Student: The target is methionyl-tRNA formyltransferase from Enterobacterales.

Target sequence: MPSTDWYFRHDNVEGCSTKSTVYQLAAWALTHDGEIVGLVTVRDVETGRPKLVTPPPIAGDYLHREQLEADEVSASKRR

Starting binder: QELIIDGAKILGIRFNKKKKYYIVFLKFPKKSLSKKKRKKIRKVYKEIVKIIEKITGKPLSKDTNLYEQDNEDNVNIILTIKA

Backbone model:
């Protein structure tokens, strides 16, 4: 699967096992409105096949790999 | 307050007013998952949809995404469902 050096990070709610979730971006996309958004790879719930979607609609930040700790990068690969 | 559906712990439900999505935070203990992880997750997703539709009185779209993070003891899941 394609990948970039960019990530999206958002905070989790209380009770989650981690404070935040980090997603590695597979690509950037240009929306109809002219915005640039990241795309992440997930598995379709019904078919089990990979698909590209935007990150969850939760307030967060797009970050370059250099802005992340090594454990955050490693966590992003456990999907 | 703990809500558990088929072994999944519901940690929170949020609504994004701008994008019109429900955002459900889930946690599955790894002990409760099997080789049929996707089937179990799909079952839980469908139950959550039924609960939200019952509370709101409105059908939800089939535009859903599931974001997983596999941790040492559990799988964190974020489920997004377009209103």
């Amino acid at each position: 699967m394609p990948s970039t050096d960019w990530y999206f990070r958002h905070d989790n709610v209380e009770g989650c096992s981690t404070k935040s979730t980090v997603y590695q971006l597979a690509a950037w996309a240009l929306t109809h409105d002219g915005e640039i958004v990241g795309l992440v790879t997930v598995r379709d719930v019904e078919t089990g096949r990979p698909k590209l979607v935007t990150p969850p609609p939760i307030a967060g930040d797009y970050l370059h790999r250099e802005q992340l700790e090594a454990d955050e990068v490693s966590a992003s690969k456990r999907r | 307050q703990e809500l558990i559906i088929d072994g999944a712990k519901i940690l929170g439900i949020r609504f994004n007013k701008k994008k019109k999505y429900y955002i459900v935070f889930l946690k599955f203990p790894k002990k409760s998952l099997s080789k049929k992880k996707r089937k179990k997750i799909r079952k839980v997703y469908k139950e959550i949809v039924k609960i939200i539709e019952k509370i709101t009185g409105k059908p939800l779209s089939k535009d859903t995404n599931l974001y997983e993070q596999d941790n040492e003891d559990n799988v964190n899941i974020i489920l997004t469902i377009k209103a």

All structures and binding changes here come from a model's predictions for each variant, not from measurements.

What happens in the first round, with binder swaps Arg14 to Pro and Asn65 to Glu?

Tutor: The pair is predicted to destabilize the complex greatly. Binder Arg14 originally grazes target Val13, while binder Asn65 hydrogen-bonds to target Lys51 and rests against target Val53. The variant cannot be placed reliably. Proline may disrupt its strand, but neither swap is tested alone. The starting binder remains the parent sequence.

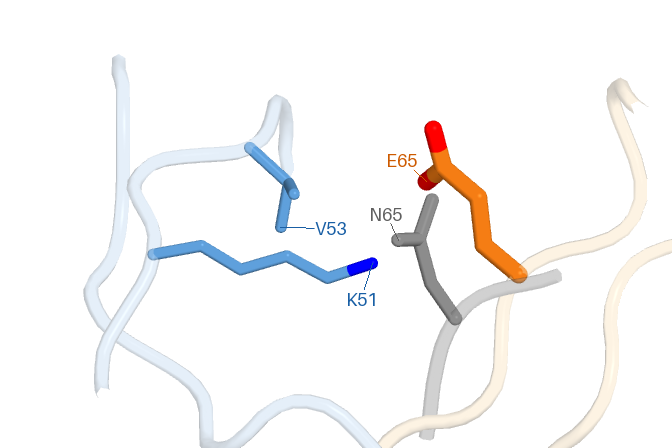
Asn65 to Glu is overlaid on the earlier pose near target Lys51 and Val53, with the old side chain gray, the new one orange and target residues blue. The close-ups each come from a single predicted structure, whose polar contacts are dashed; the text follows the consensus of the predictions, so the two can differ.

Student: What about Tyr21 to Glu?

Tutor: It is predicted to be harmless. Either side chain lies against target Pro57, suggesting that this contact needs no aromatic ring. With no gain, the swap is not kept.

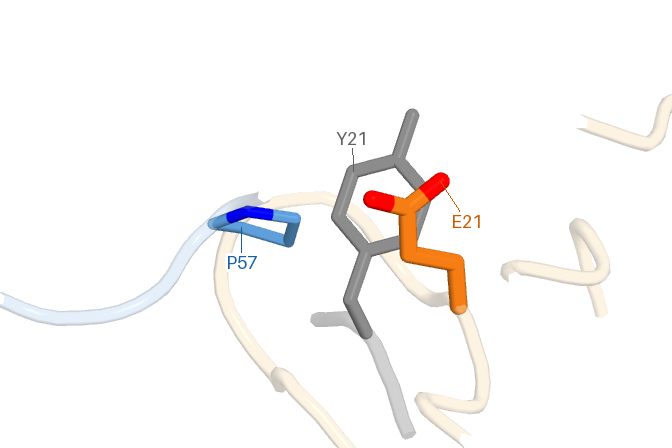
Tyr21 to Glu is shown beside target Pro57.

Student: And Lys46 to Ala, in the binder's helix?

Tutor: Predicted binding hardly moves, so the parent sequence stays. Binder Lys46 and Arg42 both lose their salt bridges to target Glu46. Those charge pairs may contribute little, or new packing by binder Phe25 may compensate.

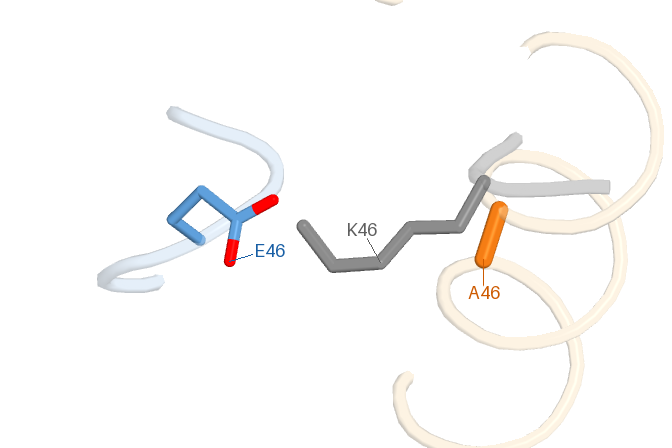
Lys46 to Ala is shown with target Glu46.

Student: How do Tyr22 to Phe, Tyr45 to Asn and Asn71 to Asp fare together?

Tutor: They come out level in the prediction and are set aside. Binder position 22 has no lasting target contact either way, and the smaller Asn45 only brushes target Val45, where tyrosine packed. In the binder's loop, Asp71 preserves the hydrogen bond to target Ser17.

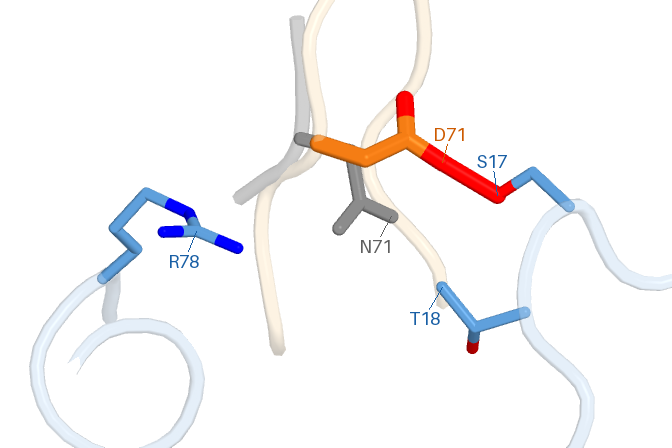
Asn71 to Asp appears near target Ser17, Thr18 and Arg78.

Student: What does reversing a charge with Lys27 to Glu do?

Tutor: It is predicted to be neutral, and is not adopted. This strand position trades a hydrogen bond to the backbone of target Gly15 for bonds to target Ser17. Binder Asn71 and Asn76 lose their own bonds to that serine, so gains and losses may cancel.

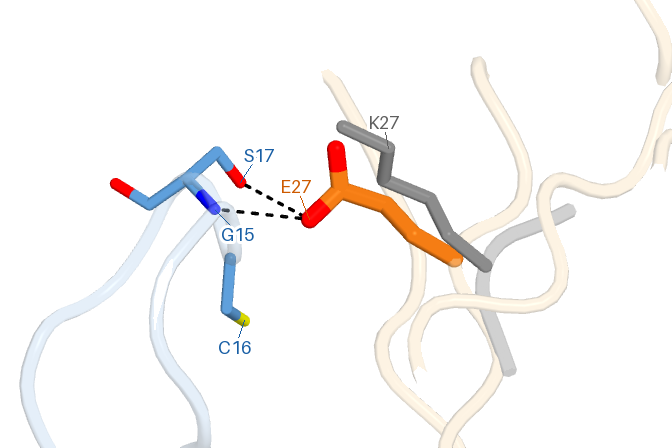
Lys27 to Glu is drawn with target Gly15, Cys16 and Ser17.

Student: And Asn76 to Phe?

Tutor: That is predicted to diminish binding, so it is dropped. The ring sits against target Cys16 but cannot replace asparagine's hydrogen bond to target Ser17. Bonds from binder Lys27 to target Gly15 and binder Asp70 to target Arg78 also vanish, suggesting that bulk on this strand disturbs nearby polar contacts.

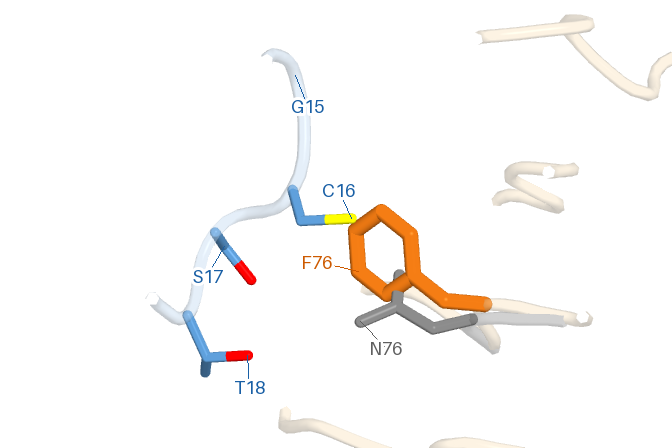
Asn76 to Phe is shown beside target Gly15 through Thr18.

Student: What comes of Gly12 to Lys with Asn71 to Glu?

Tutor: They are predicted to boost binding, and both enter the parent sequence. Binder Lys12 just skims target Val13, where glycine had no stable contact. While binder Asn71 bonded only to target Ser17, Glu71 nestles against target Ser17 and Thr18, hydrogen-bonding to their backbones and side chains. Its longer reach plausibly suits this loop, though the credit cannot be separated from Lys12.

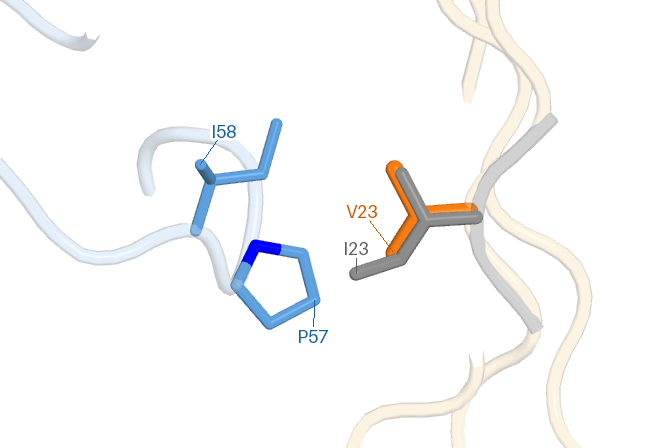
Ile23 to Val is shown with target Pro57 and Ile58.

Student: And how does Ile23 to Val compare with the starting binder, in the round just before that pair?

Tutor: It leaves predicted binding about the same and is not carried forward. The shorter valine still touches target Pro57 and Ile58 from its strand, so isoleucine's extra carbon appears dispensable. The parent sequence going forward is the one with Lys12 and Glu71.

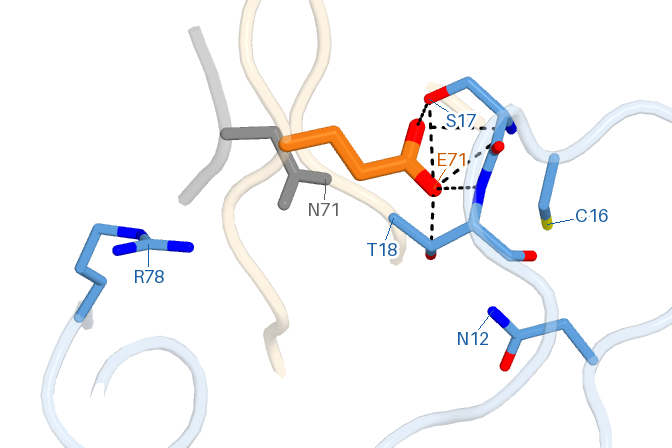
Asn71 to Glu is shown among target Asn12, Cys16, Ser17, Thr18 and Arg78.

Student: What about Lys27 to Ser, Tyr45 to Asn and Glu71 to Asp?

Tutor: This variant comes out behind in the prediction and is discarded. Binder Ser27 loses lysine's bond to target Gly15, and binder Asn45 loses tyrosine's contact with target Val45. Binder Asp71 holds target Ser17 but no longer target Thr18. All three side chains are shorter, so lost reach is a reasonable explanation, without singling one out.

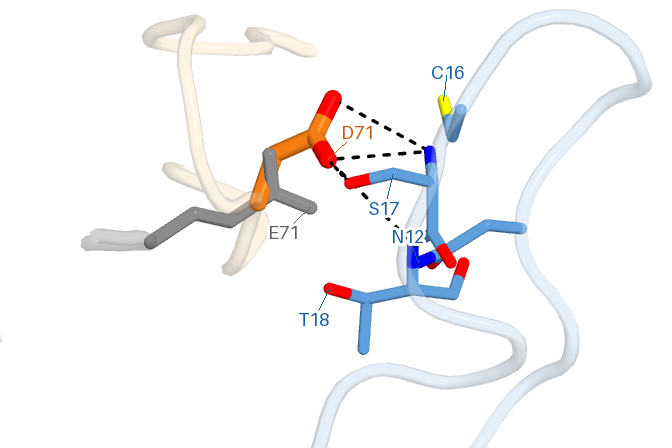
Glu71 to Asp appears with target Asn12, Cys16, Ser17 and Thr18.

Student: How does Lys37 to Arg fare?

Tutor: It is predicted to stabilize the complex and joins the parent sequence. On the binder's helix, lysine grazed target Arg79, while arginine has no persistent partner, so its own contacts don't explain the gain. The effect may be indirect, since binder Asp70 regains a backbone-to-backbone hydrogen bond with target Arg78.

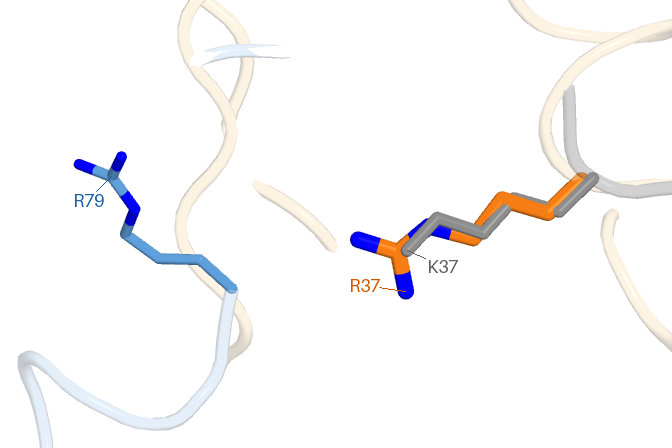
Lys37 to Arg is shown near target Arg79.

Student: And Gln69 to Trp?

Tutor: It is predicted to be very harmful, leaving the parent sequence unchanged. Binder Gln69 touches target Thr21 and hydrogen-bonds to the backbone of target Ala75. Tryptophan spreads across target His10, Asn12 and Thr21, even bonding to the threonine, but the Ala75 bond disappears, as does the backbone pairing of binder Asp70 with target Arg78. The large ring may push its strand out of position.

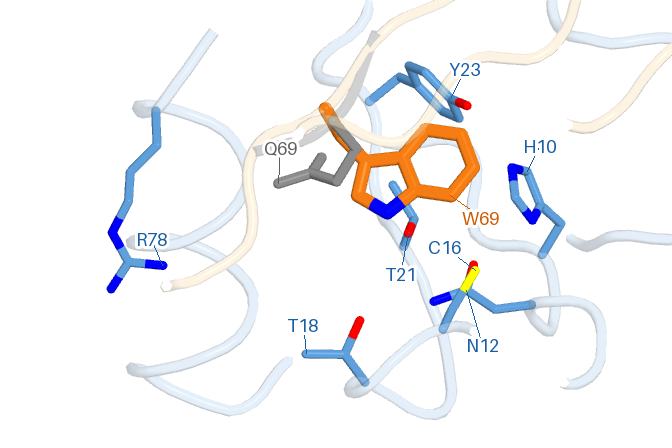
Gln69 to Trp is drawn among target residues including His10, Asn12, Thr21 and Arg78.

Student: What does Ile51 to Tyr do?

Tutor: It comes out ahead in the prediction and is kept. Neither residue at this helix position makes a lasting target contact, so the contacts offer no explanation.

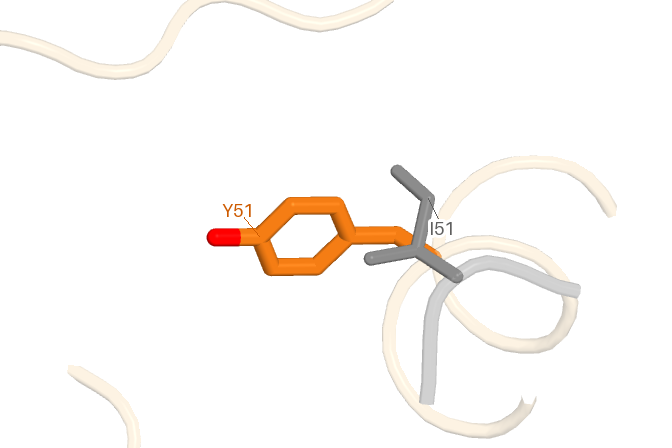
Ile51 to Tyr is shown with no target residue close enough to draw.

Student: And Leu66 to Ile?

Tutor: This swap is predicted to destabilize the complex and is not retained. Both isomers rest on target Val45, and binder Arg42 even gains a salt bridge to target Glu46. Branching nearer the backbone might fit this strand position less well, but the contacts don't reveal the cause.

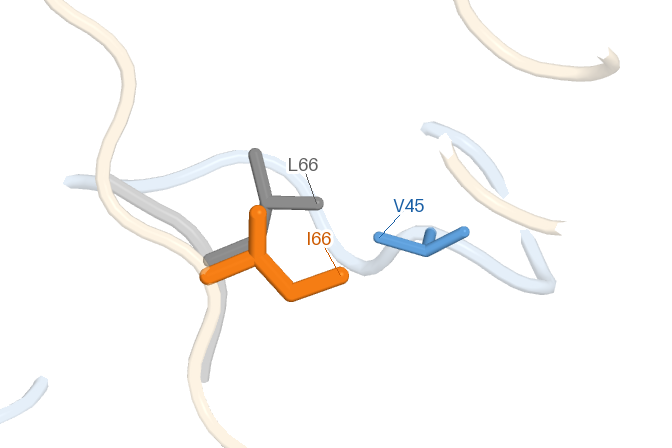
Leu66 to Ile appears beside target Val45.

Student: What about Arg38 to Phe?

Tutor: The prediction is essentially a tie, so the parent sequence stands. From the binder's helix, arginine only brushes target Arg43, whereas phenylalanine covers target Arg43, Val45, Thr47 and Gly48. That packing may be offset by lost links from binder Lys46 to target Glu46 and binder Thr64 to target Lys51.

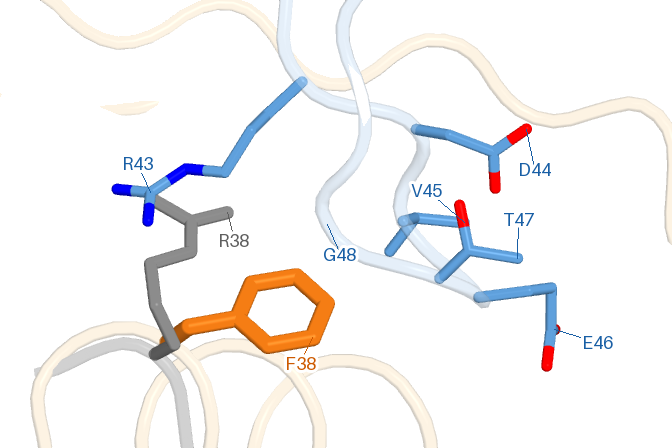
Arg38 to Phe is shown along target Arg43 through Gly48.

Student: How do Glu68 to Leu, Gln69 to Tyr and Glu71 to Asn turn out?

Tutor: Together they are predicted to diminish binding, and none is kept. Binder position 68 goes from grazing target Arg79 to bonding through its backbone with target Tyr23 and Arg79. Binder Tyr69, like tryptophan earlier, covers target His10, Asn12 and Thr21 but gives up the bond to target Ala75. Binder Asn71 leaves target Ser17 and Thr18 for target Arg79. Either loss of polar contacts could matter.

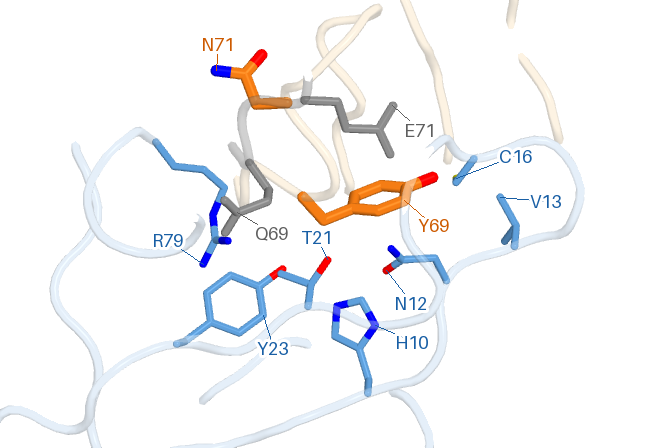
Gln69 to Tyr and Glu71 to Asn appear with target residues including His10, Asn12, Thr21 and Arg79.

Student: And Tyr21 to Val, Ile23 to Val and Arg38 to Leu?

Tutor: The combination is predicted to be helpful and becomes the parent sequence. Binder Val21 gives up tyrosine's contact with target Pro57, while binder Val23 keeps its own and binder Lys19 gains one. Binder Leu38 settles against target Arg43 and Val45, where arginine made only glancing contact with the former. A moderate hydrophobic side chain may suit that patch, but this round does not isolate it.

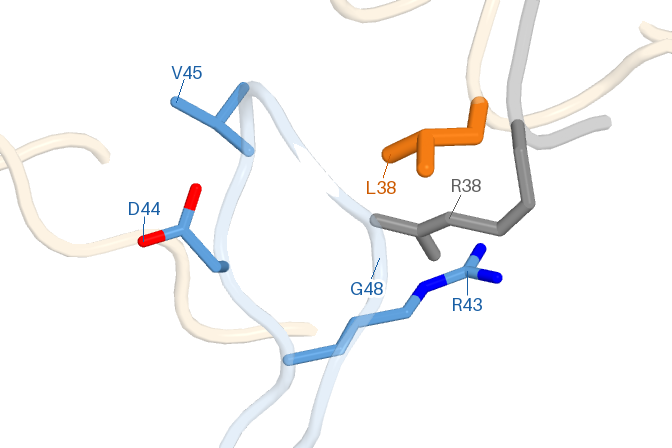
Arg38 to Leu is drawn with target Arg43, Asp44, Val45 and Gly48.

Student: What happens with Asp70 to Arg?

Tutor: It falls behind in the prediction and is rejected. Binder Arg70 still lies against target Arg78, but their backbone hydrogen bond is gone. Bringing two positive charges together may loosen that pairing.

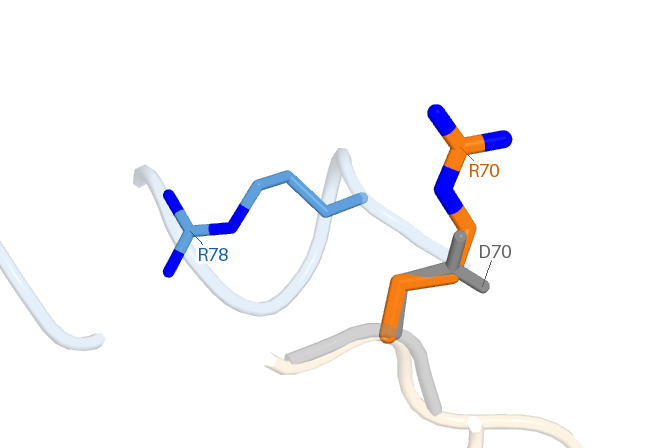
Asp70 to Arg is shown beside target Arg78.

Student: Which design is best overall?

Tutor: The current parent sequence, which is predicted to bind far better than the start. It carries Gly12 to Lys, Tyr21 to Val, Ile23 to Val, Lys37 to Arg, Arg38 to Leu, Ile51 to Tyr and Asn71 to Glu.

Final binder: QELIIDGAKILKIRFNKKKKVYVVFLKFPKKSLSKKRLKKIRKVYKEIVKYIEKITGKPLSKDTNLYEQDEEDNVNIILTIKA

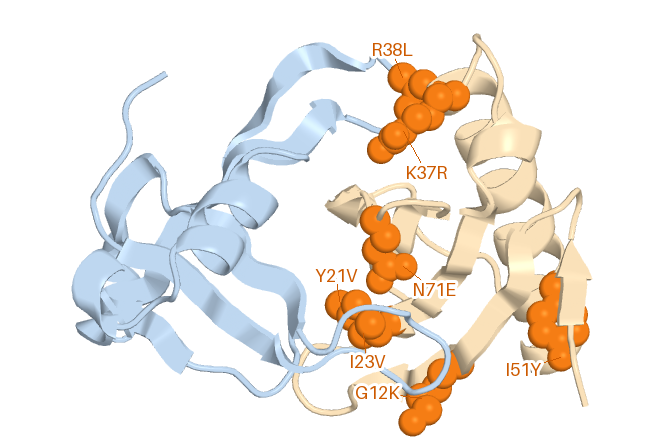
The whole final complex shows the target in pale blue and the binder in pale orange, with side chains that differ from the start as orange spheres.

Student: So what does this target want from a binder?

Tutor: The predictions favor a precise polar stretch in the binder: Gln69 bonding to the backbone of target Ala75, Asp70 pairing with target Arg78, and Glu71 reaching both target Ser17 and Thr18.

They also favor hydrophobic packing. Binder Leu38, Tyr45 and Leu66 surround target Val45, binder Val23 meets target Pro57, and binder Phe25 touches target Val13 and Ile58. Binder Tyr67 sits among target Tyr23, Val42, Val53, Pro55 and Pro56, though no swap tests it. Binder Arg37 and Tyr51 are preferred for unclear reasons, while the salt bridges to target Glu46 appear optional.

In the binder, the predictions argue against large rings at 69 and 76, arginine at 70, isoleucine at 66, and Pro14 combined with Glu65. Extra packing is not favored where it displaces the hydrogen bonds of that polar stretch.